Interviewer: The target is an anti-sigma factor antagonist from Bacteroidales, or possibly one domain of it: MNVTIKEQDGNMVAFLAGSLDTAAAAETEKAMSPLNDVKGKDIIIDCTDLEYISSAGLRIFLGILQNAQTKGGHVYIKGINDKVRAIFAITGFSNIFQFK

The starting binder is a nanobody of 122 residues: QVQLVESGGGSAQPGGSLRLSCAVSGSISSIALVGWFRQAPGKQRELVARINKKGSAPNYADSVKGRFTISRDNGWNTVYLQSNSLKPEDSAVYYCNVIDLDDEDNGVYNYWGQGTQVTVSS

Both are numbered sequentially, with no antibody numbering scheme. Where does the nanobody sit?

Designer: Against a helical stretch of the target that includes L58, R59, L62 and Q66, and a neighbouring patch where helical T91 leads into the loop residues G92, F93, N95 and I96. The binder's CDR1 and CDR2 meet Q66, its CDR3 spans R59 and the hydrophobic residues, and its framework covers N95 and I96. All structures and binding outcomes here come from computation, not measurement.

Interviewer: Each step is compared with the best design so far, the reference. What happens with G107V in CDR3?

Designer: It ranks lower. The backbone of G107 hydrogen-bonds to the target's R59, and with valine the complex cannot be modelled reliably. Glycine may allow a loop shape that a branched residue resists.

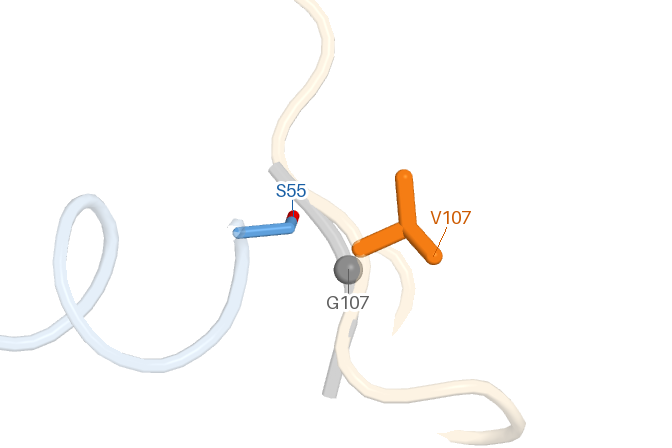
Close-up of G107V near target S55, with the old side chain gray, the new one orange and target residues blue. In every panel, a dashed line is a polar contact in that particular model; the text goes by what most predictions agree on, which may be fewer bonds.

Interviewer: And N110Q, further along CDR3?

Designer: That also ranks lower. N110 hydrogen-bonds to the target backbone at T91 and G92 while resting against F93. Glutamine leaves the binder's placement uncertain. It keeps the amide, but its extra carbon probably puts that group in the wrong place.

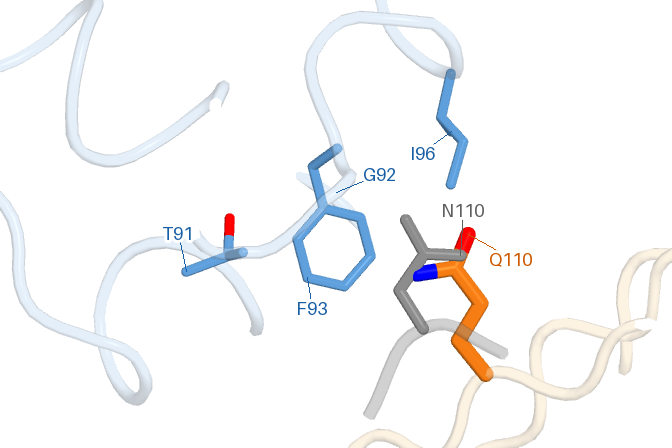
Close-up of N110Q with target T91, G92, F93 and I96.

Interviewer: What about G55Q in CDR2?

Designer: It ranks far higher and becomes the reference. Glycine only grazes the target's T70, whereas glutamine lies against it. The binder's N52 also gains a hydrogen bond to target Q69, though its L101 loses contact with target L62. The long polar side chain seems to extend CDR2's hold along the helix.

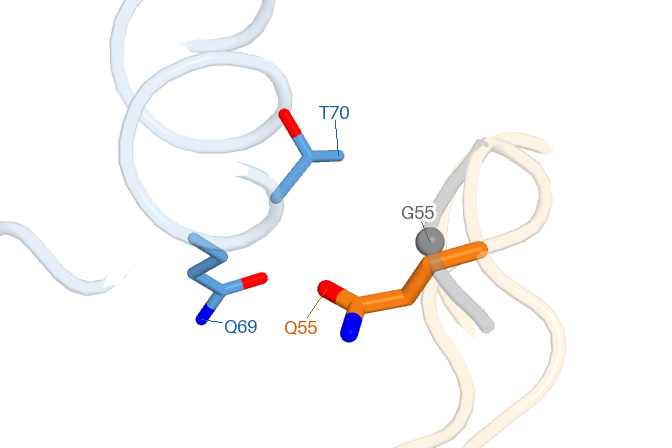
Close-up of G55Q with target Q69 and T70.

Interviewer: How does N97Y fare, at the base of CDR3?

Designer: Far lower. N97 just brushes the target's I96, and tyrosine yields no trustworthy model of the complex. There may be too little room for a ring, so a light contact need not mean a gap to fill.

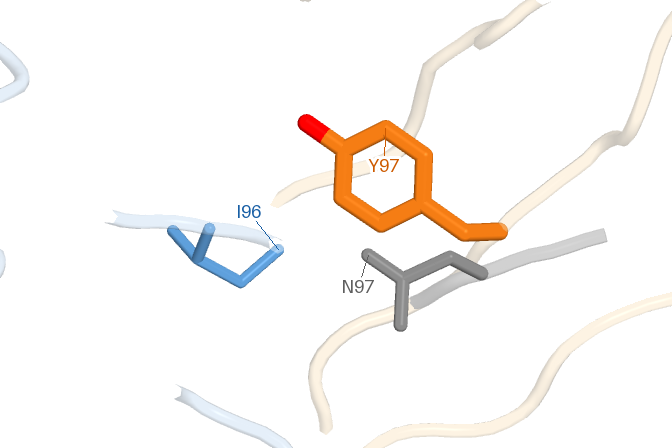
Close-up of N97Y with target I96.

Interviewer: And R50S in CDR2?

Designer: This one ranks higher and is carried forward. Arginine skims the target's L65, Q69 and I96, while serine makes no lasting contact. The gains are elsewhere: binder F37 meets target N95, binder Q55 settles against Q69, and binder W112 hydrogen-bonds to the backbone of G92. Removing a bulky, charged group that does little may let its neighbours sit closer.

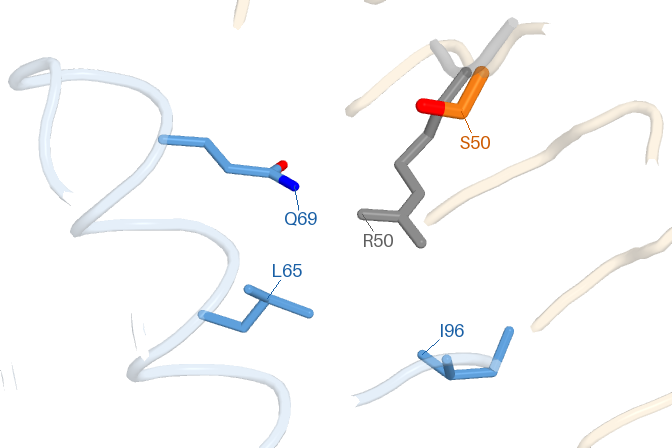
Close-up of R50S with target L65, Q69 and I96.

Interviewer: What does L101F do in CDR3?

Designer: It drops the design far down the ranking. L101 rests against the target's R59, whose long aliphatic stem suits a leucine. With phenylalanine there is no dependable placement, perhaps because the rigid ring crowds the helix.

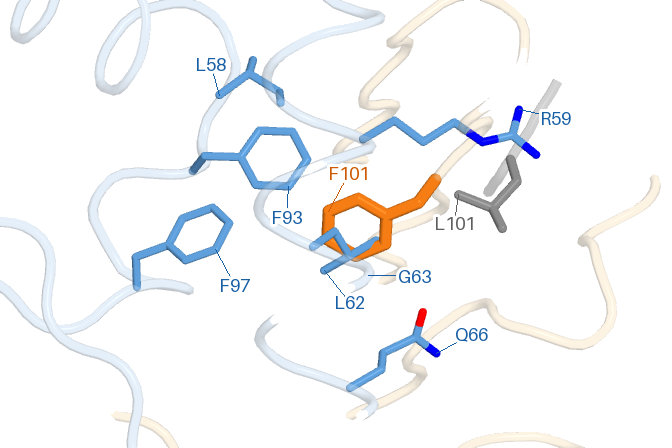
Close-up of L101F, laid onto the earlier design's pose, with target residues including L58, R59, L62 and Q66.

Interviewer: And L33M in CDR1?

Designer: It ranks higher, so it joins G55Q and R50S in the reference. By this step L33 is only lightly in touch with the target's L62, Q66 and Q69. Methionine makes firm contact with Q66, plausibly because its unbranched, flexible chain can follow the surface.

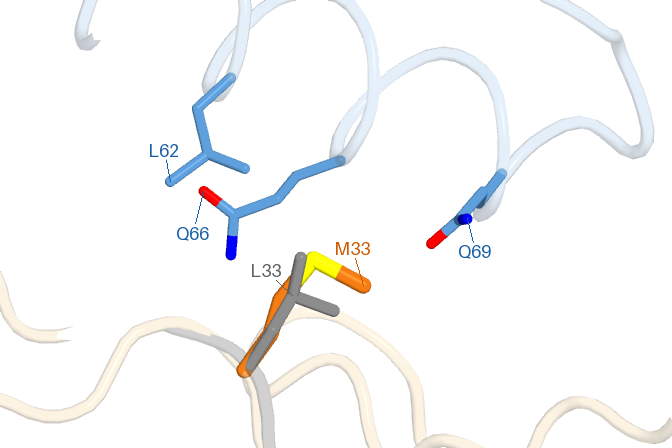
Close-up of L33M with target L62, Q66 and Q69.

Interviewer: Staying in CDR1, what about S30N?

Designer: The rank is about the same, and the reference stays. Neither residue keeps contact with the target, so this polar exchange has little to act on.

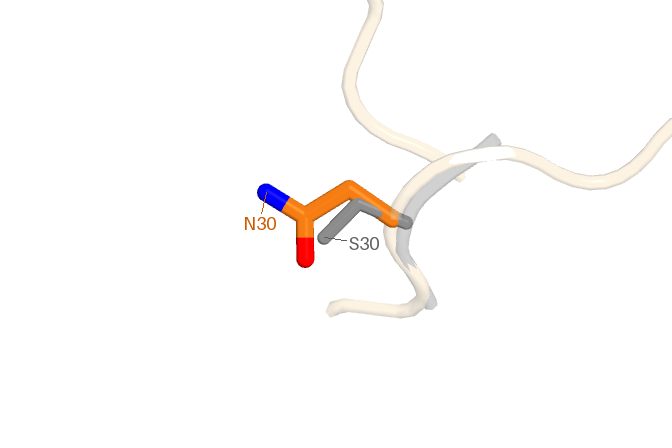
Close-up of S30N, with no target residue near enough to be drawn.

Interviewer: And I28T in the same loop?

Designer: That ranks lower. Neither side chain engages the target, and the binder's R45 even gains a backbone hydrogen bond to target N95, so the contacts don't explain it. Isoleucine might help support CDR1 from within.

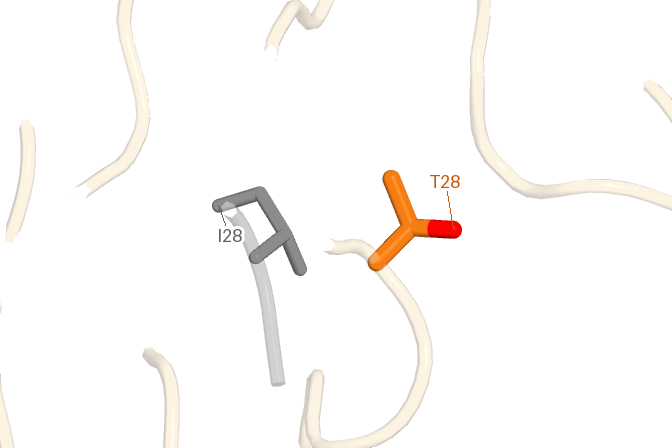
Close-up of I28T, with no target residue near enough to be drawn.

Interviewer: Back in CDR3, how does N106S do?

Designer: It ranks about level and isn't kept. Asparagine and serine both graze the target's A56 and R59, which suggests a position on the rim of the interface.

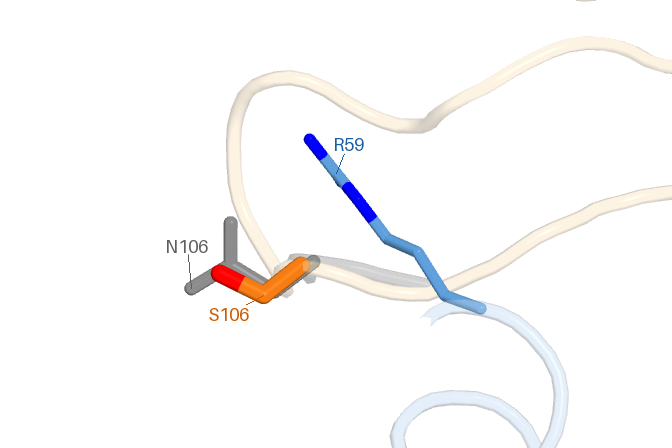
Close-up of N106S with target R59.

Interviewer: What happens with Q55P in CDR2?

Designer: It ranks far lower. In the reference, Q55 lies against the target's Q69 and T70 and hydrogen-bonds to the backbone of Q69. Proline keeps only T70. Binder N52 loses a hydrogen bond to Q66, K54 loses its contact there, and F37 leaves target N95. New contacts, from binder N59 to target Q69 and from the N106 backbone to target S55, do not compensate. Proline cannot donate a hydrogen bond, and its ring may distort CDR2.

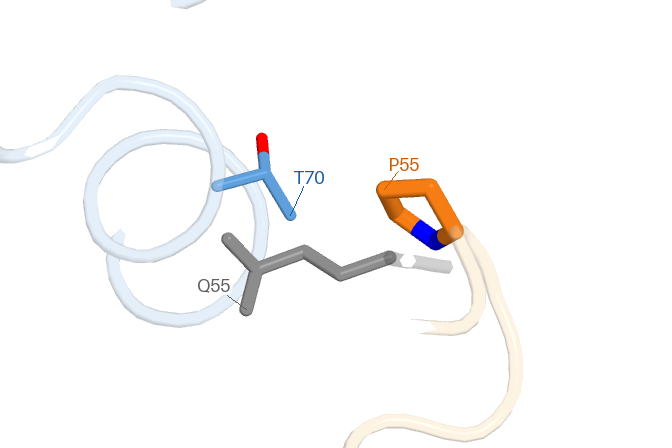
Close-up of Q55P with target T70, the old binder laid onto the new pose.

Interviewer: And Q55N?

Designer: Lower than the reference. Asparagine keeps the target's T70 but loses Q69, and binder W112 loses its hydrogen bond to the G92 backbone. The amide is presumably too short to reach. Of the residues tried here, only glutamine spans both Q69 and T70.

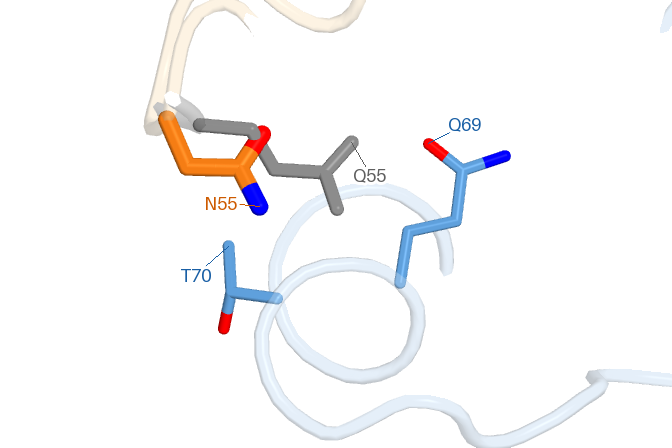
Close-up of Q55N with target Q69 and T70.

Interviewer: What about N52D, nearby in CDR2?

Designer: The design falls far lower. N52 hydrogen-bonds to the target's Q66 side chain, the Q66 backbone and Q69. Aspartate still sits against Q66 and bonds to its side chain, but loses the rest. Binder K54 also lets go of Q66, and Q55 of Q69. Aspartate has nearly the same shape, but it is charged and lacks the amide's hydrogen-bond donor, which this network probably needs.

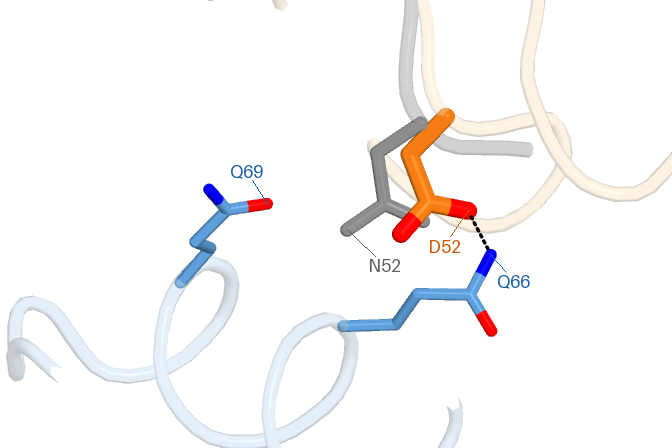
Close-up of N52D with target Q66 and Q69.

Interviewer: And K53Y, next door?

Designer: Its rank is essentially unchanged, so lysine stays. Both residues only brush the target's Q66. Binder F37 loses its contact with target N95, at no evident cost.

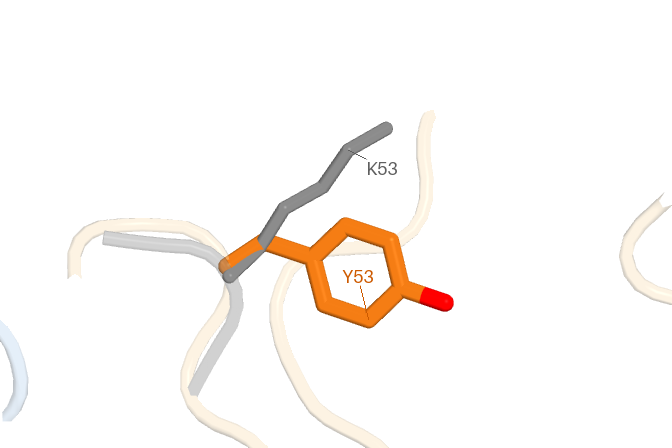
Close-up of K53Y, with no target residue near enough to be drawn.

Interviewer: How does V108M in CDR3 compare?

Designer: It ranks far lower. V108 nestles against the target's L58, R59 and F93, and its backbone hydrogen-bonds to S55. Methionine instead touches target S54, S55, L58, I87 and T91, and the whole binder shifts. Binder A32 loses its backbone hydrogen bond to Q66, and F37 and R45 come away from N95. The longer side chain appears to find its own fit at the expense of the wider interface.

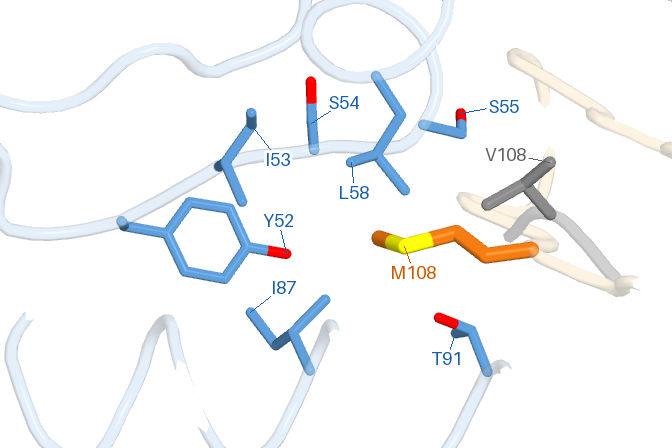
Close-up of V108M, the old binder laid onto the new pose, with target residues including S54, S55, L58, I87 and T91.

Interviewer: And I99Y, also in CDR3?

Designer: Far lower in rank. I99 sits in a hydrophobic cluster with the target's L62, F93 and I96. With tyrosine, the predictions cannot settle on a complex. A large ring with a polar tip probably mismatches that space.

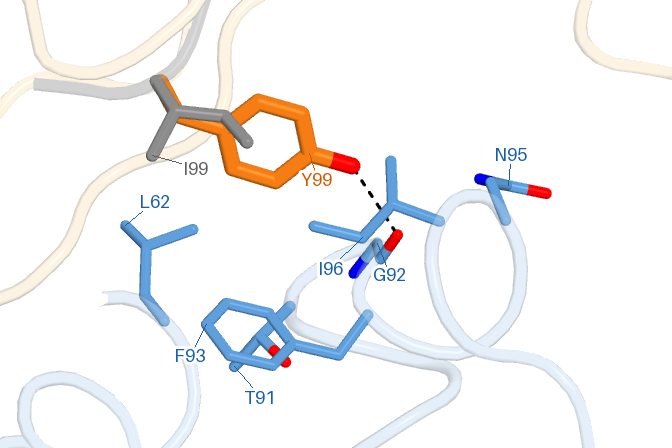
Close-up of I99Y with target residues including L62, F93 and I96.

Interviewer: What about I99L?

Designer: It too ranks far lower, again without a reliable model. Leucine matches isoleucine in size and is similarly hydrophobic, but branches further from the backbone. Taken with tyrosine, this suggests that the fit against target L62, F93 and I96 depends on isoleucine's particular shape.

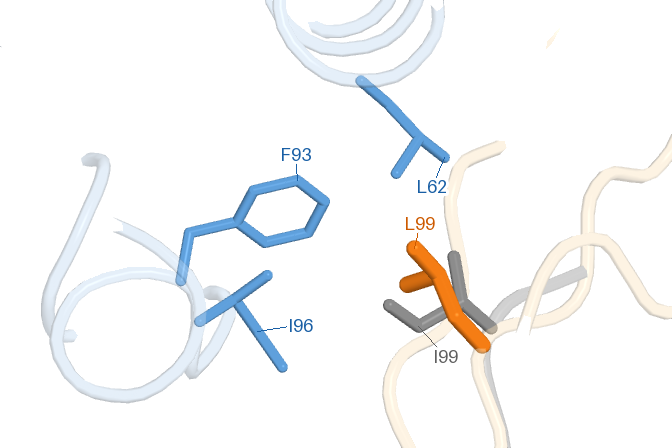
Close-up of I99L with target L62, F93 and I96.

Interviewer: What does N106R do in that loop?

Designer: It leaves the rank about where it is, and asparagine stays. Arginine still grazes the target's A56 and R59 and now brushes E29, but forms no salt bridge. Like serine, it seems easily accommodated on the rim.

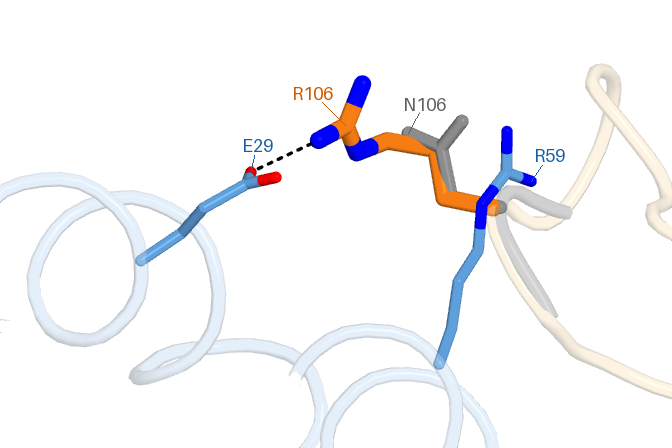
Close-up of N106R with target E29 and R59.

Interviewer: And N110T?

Designer: That ranks far lower. Replacing the amide that bonds to the target's T91 and G92 backbone, beside F93, leaves the binding arrangement in doubt. Threonine is shorter and branched, and glutamine is longer, so the position appears to need an amide at asparagine's reach.

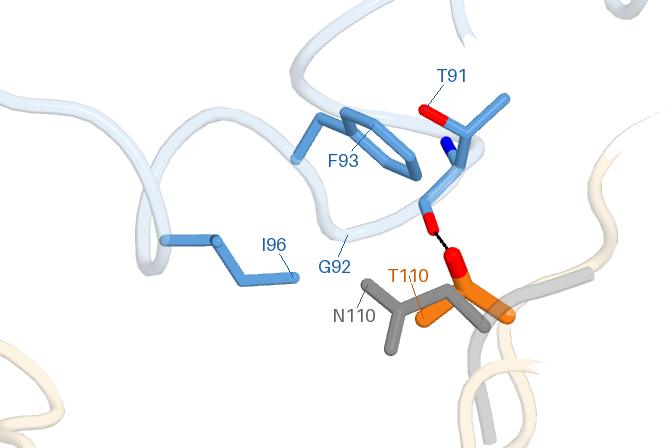
Close-up of N110T with target T91, G92, F93 and I96.

Interviewer: Which design comes out best overall?

Designer: The one carrying L33M, R50S and G55Q. It ranks far higher than the start, and its interface is predicted with confidence: QVQLVESGGGSAQPGGSLRLSCAVSGSISSIAMVGWFRQAPGKQRELVASINKKQSAPNYADSVKGRFTISRDNGWNTVYLQSNSLKPEDSAVYYCNVIDLDDEDNGVYNYWGQGTQVTVSS

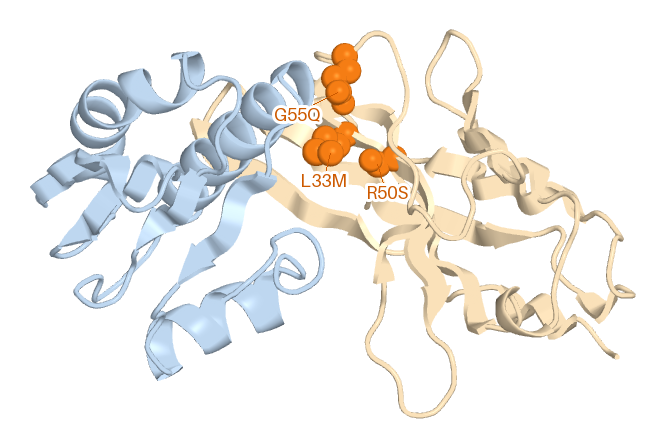
The whole final complex, target pale blue and binder pale orange, with side chains that differ from the start as orange spheres.

Interviewer: So what does this target want from a binder?

Designer: The predictions favor closely fitted aliphatic residues in CDR3: I99 against the target's L62, F93 and I96, V108 against L58, R59 and F93, and L101 along R59. They favor glycine at binder position 107, whose backbone bonds to R59, and asparagine at 110 for the target backbone at T91 and G92. Framework residues F37, R45 and W112 cover the patch at target N95 and I96.

Around the target's Q66, Q69 and T70, they favor neutral amides of the right length, N52 and Q55, with flexible M33 alongside and a small serine at 50. Binder positions 30, 53 and 106 tolerate the mutations tried, while I28 is worth keeping despite lying off the interface.

The predictions argue against aromatic rings at binder positions 97, 99 and 101, a longer chain at 108, an acid at 52 and proline at 55. Even the conservative mutations I99L, N110Q and Q55N rank lower, so at the key contacts shape and reach appear to matter as much as chemical class.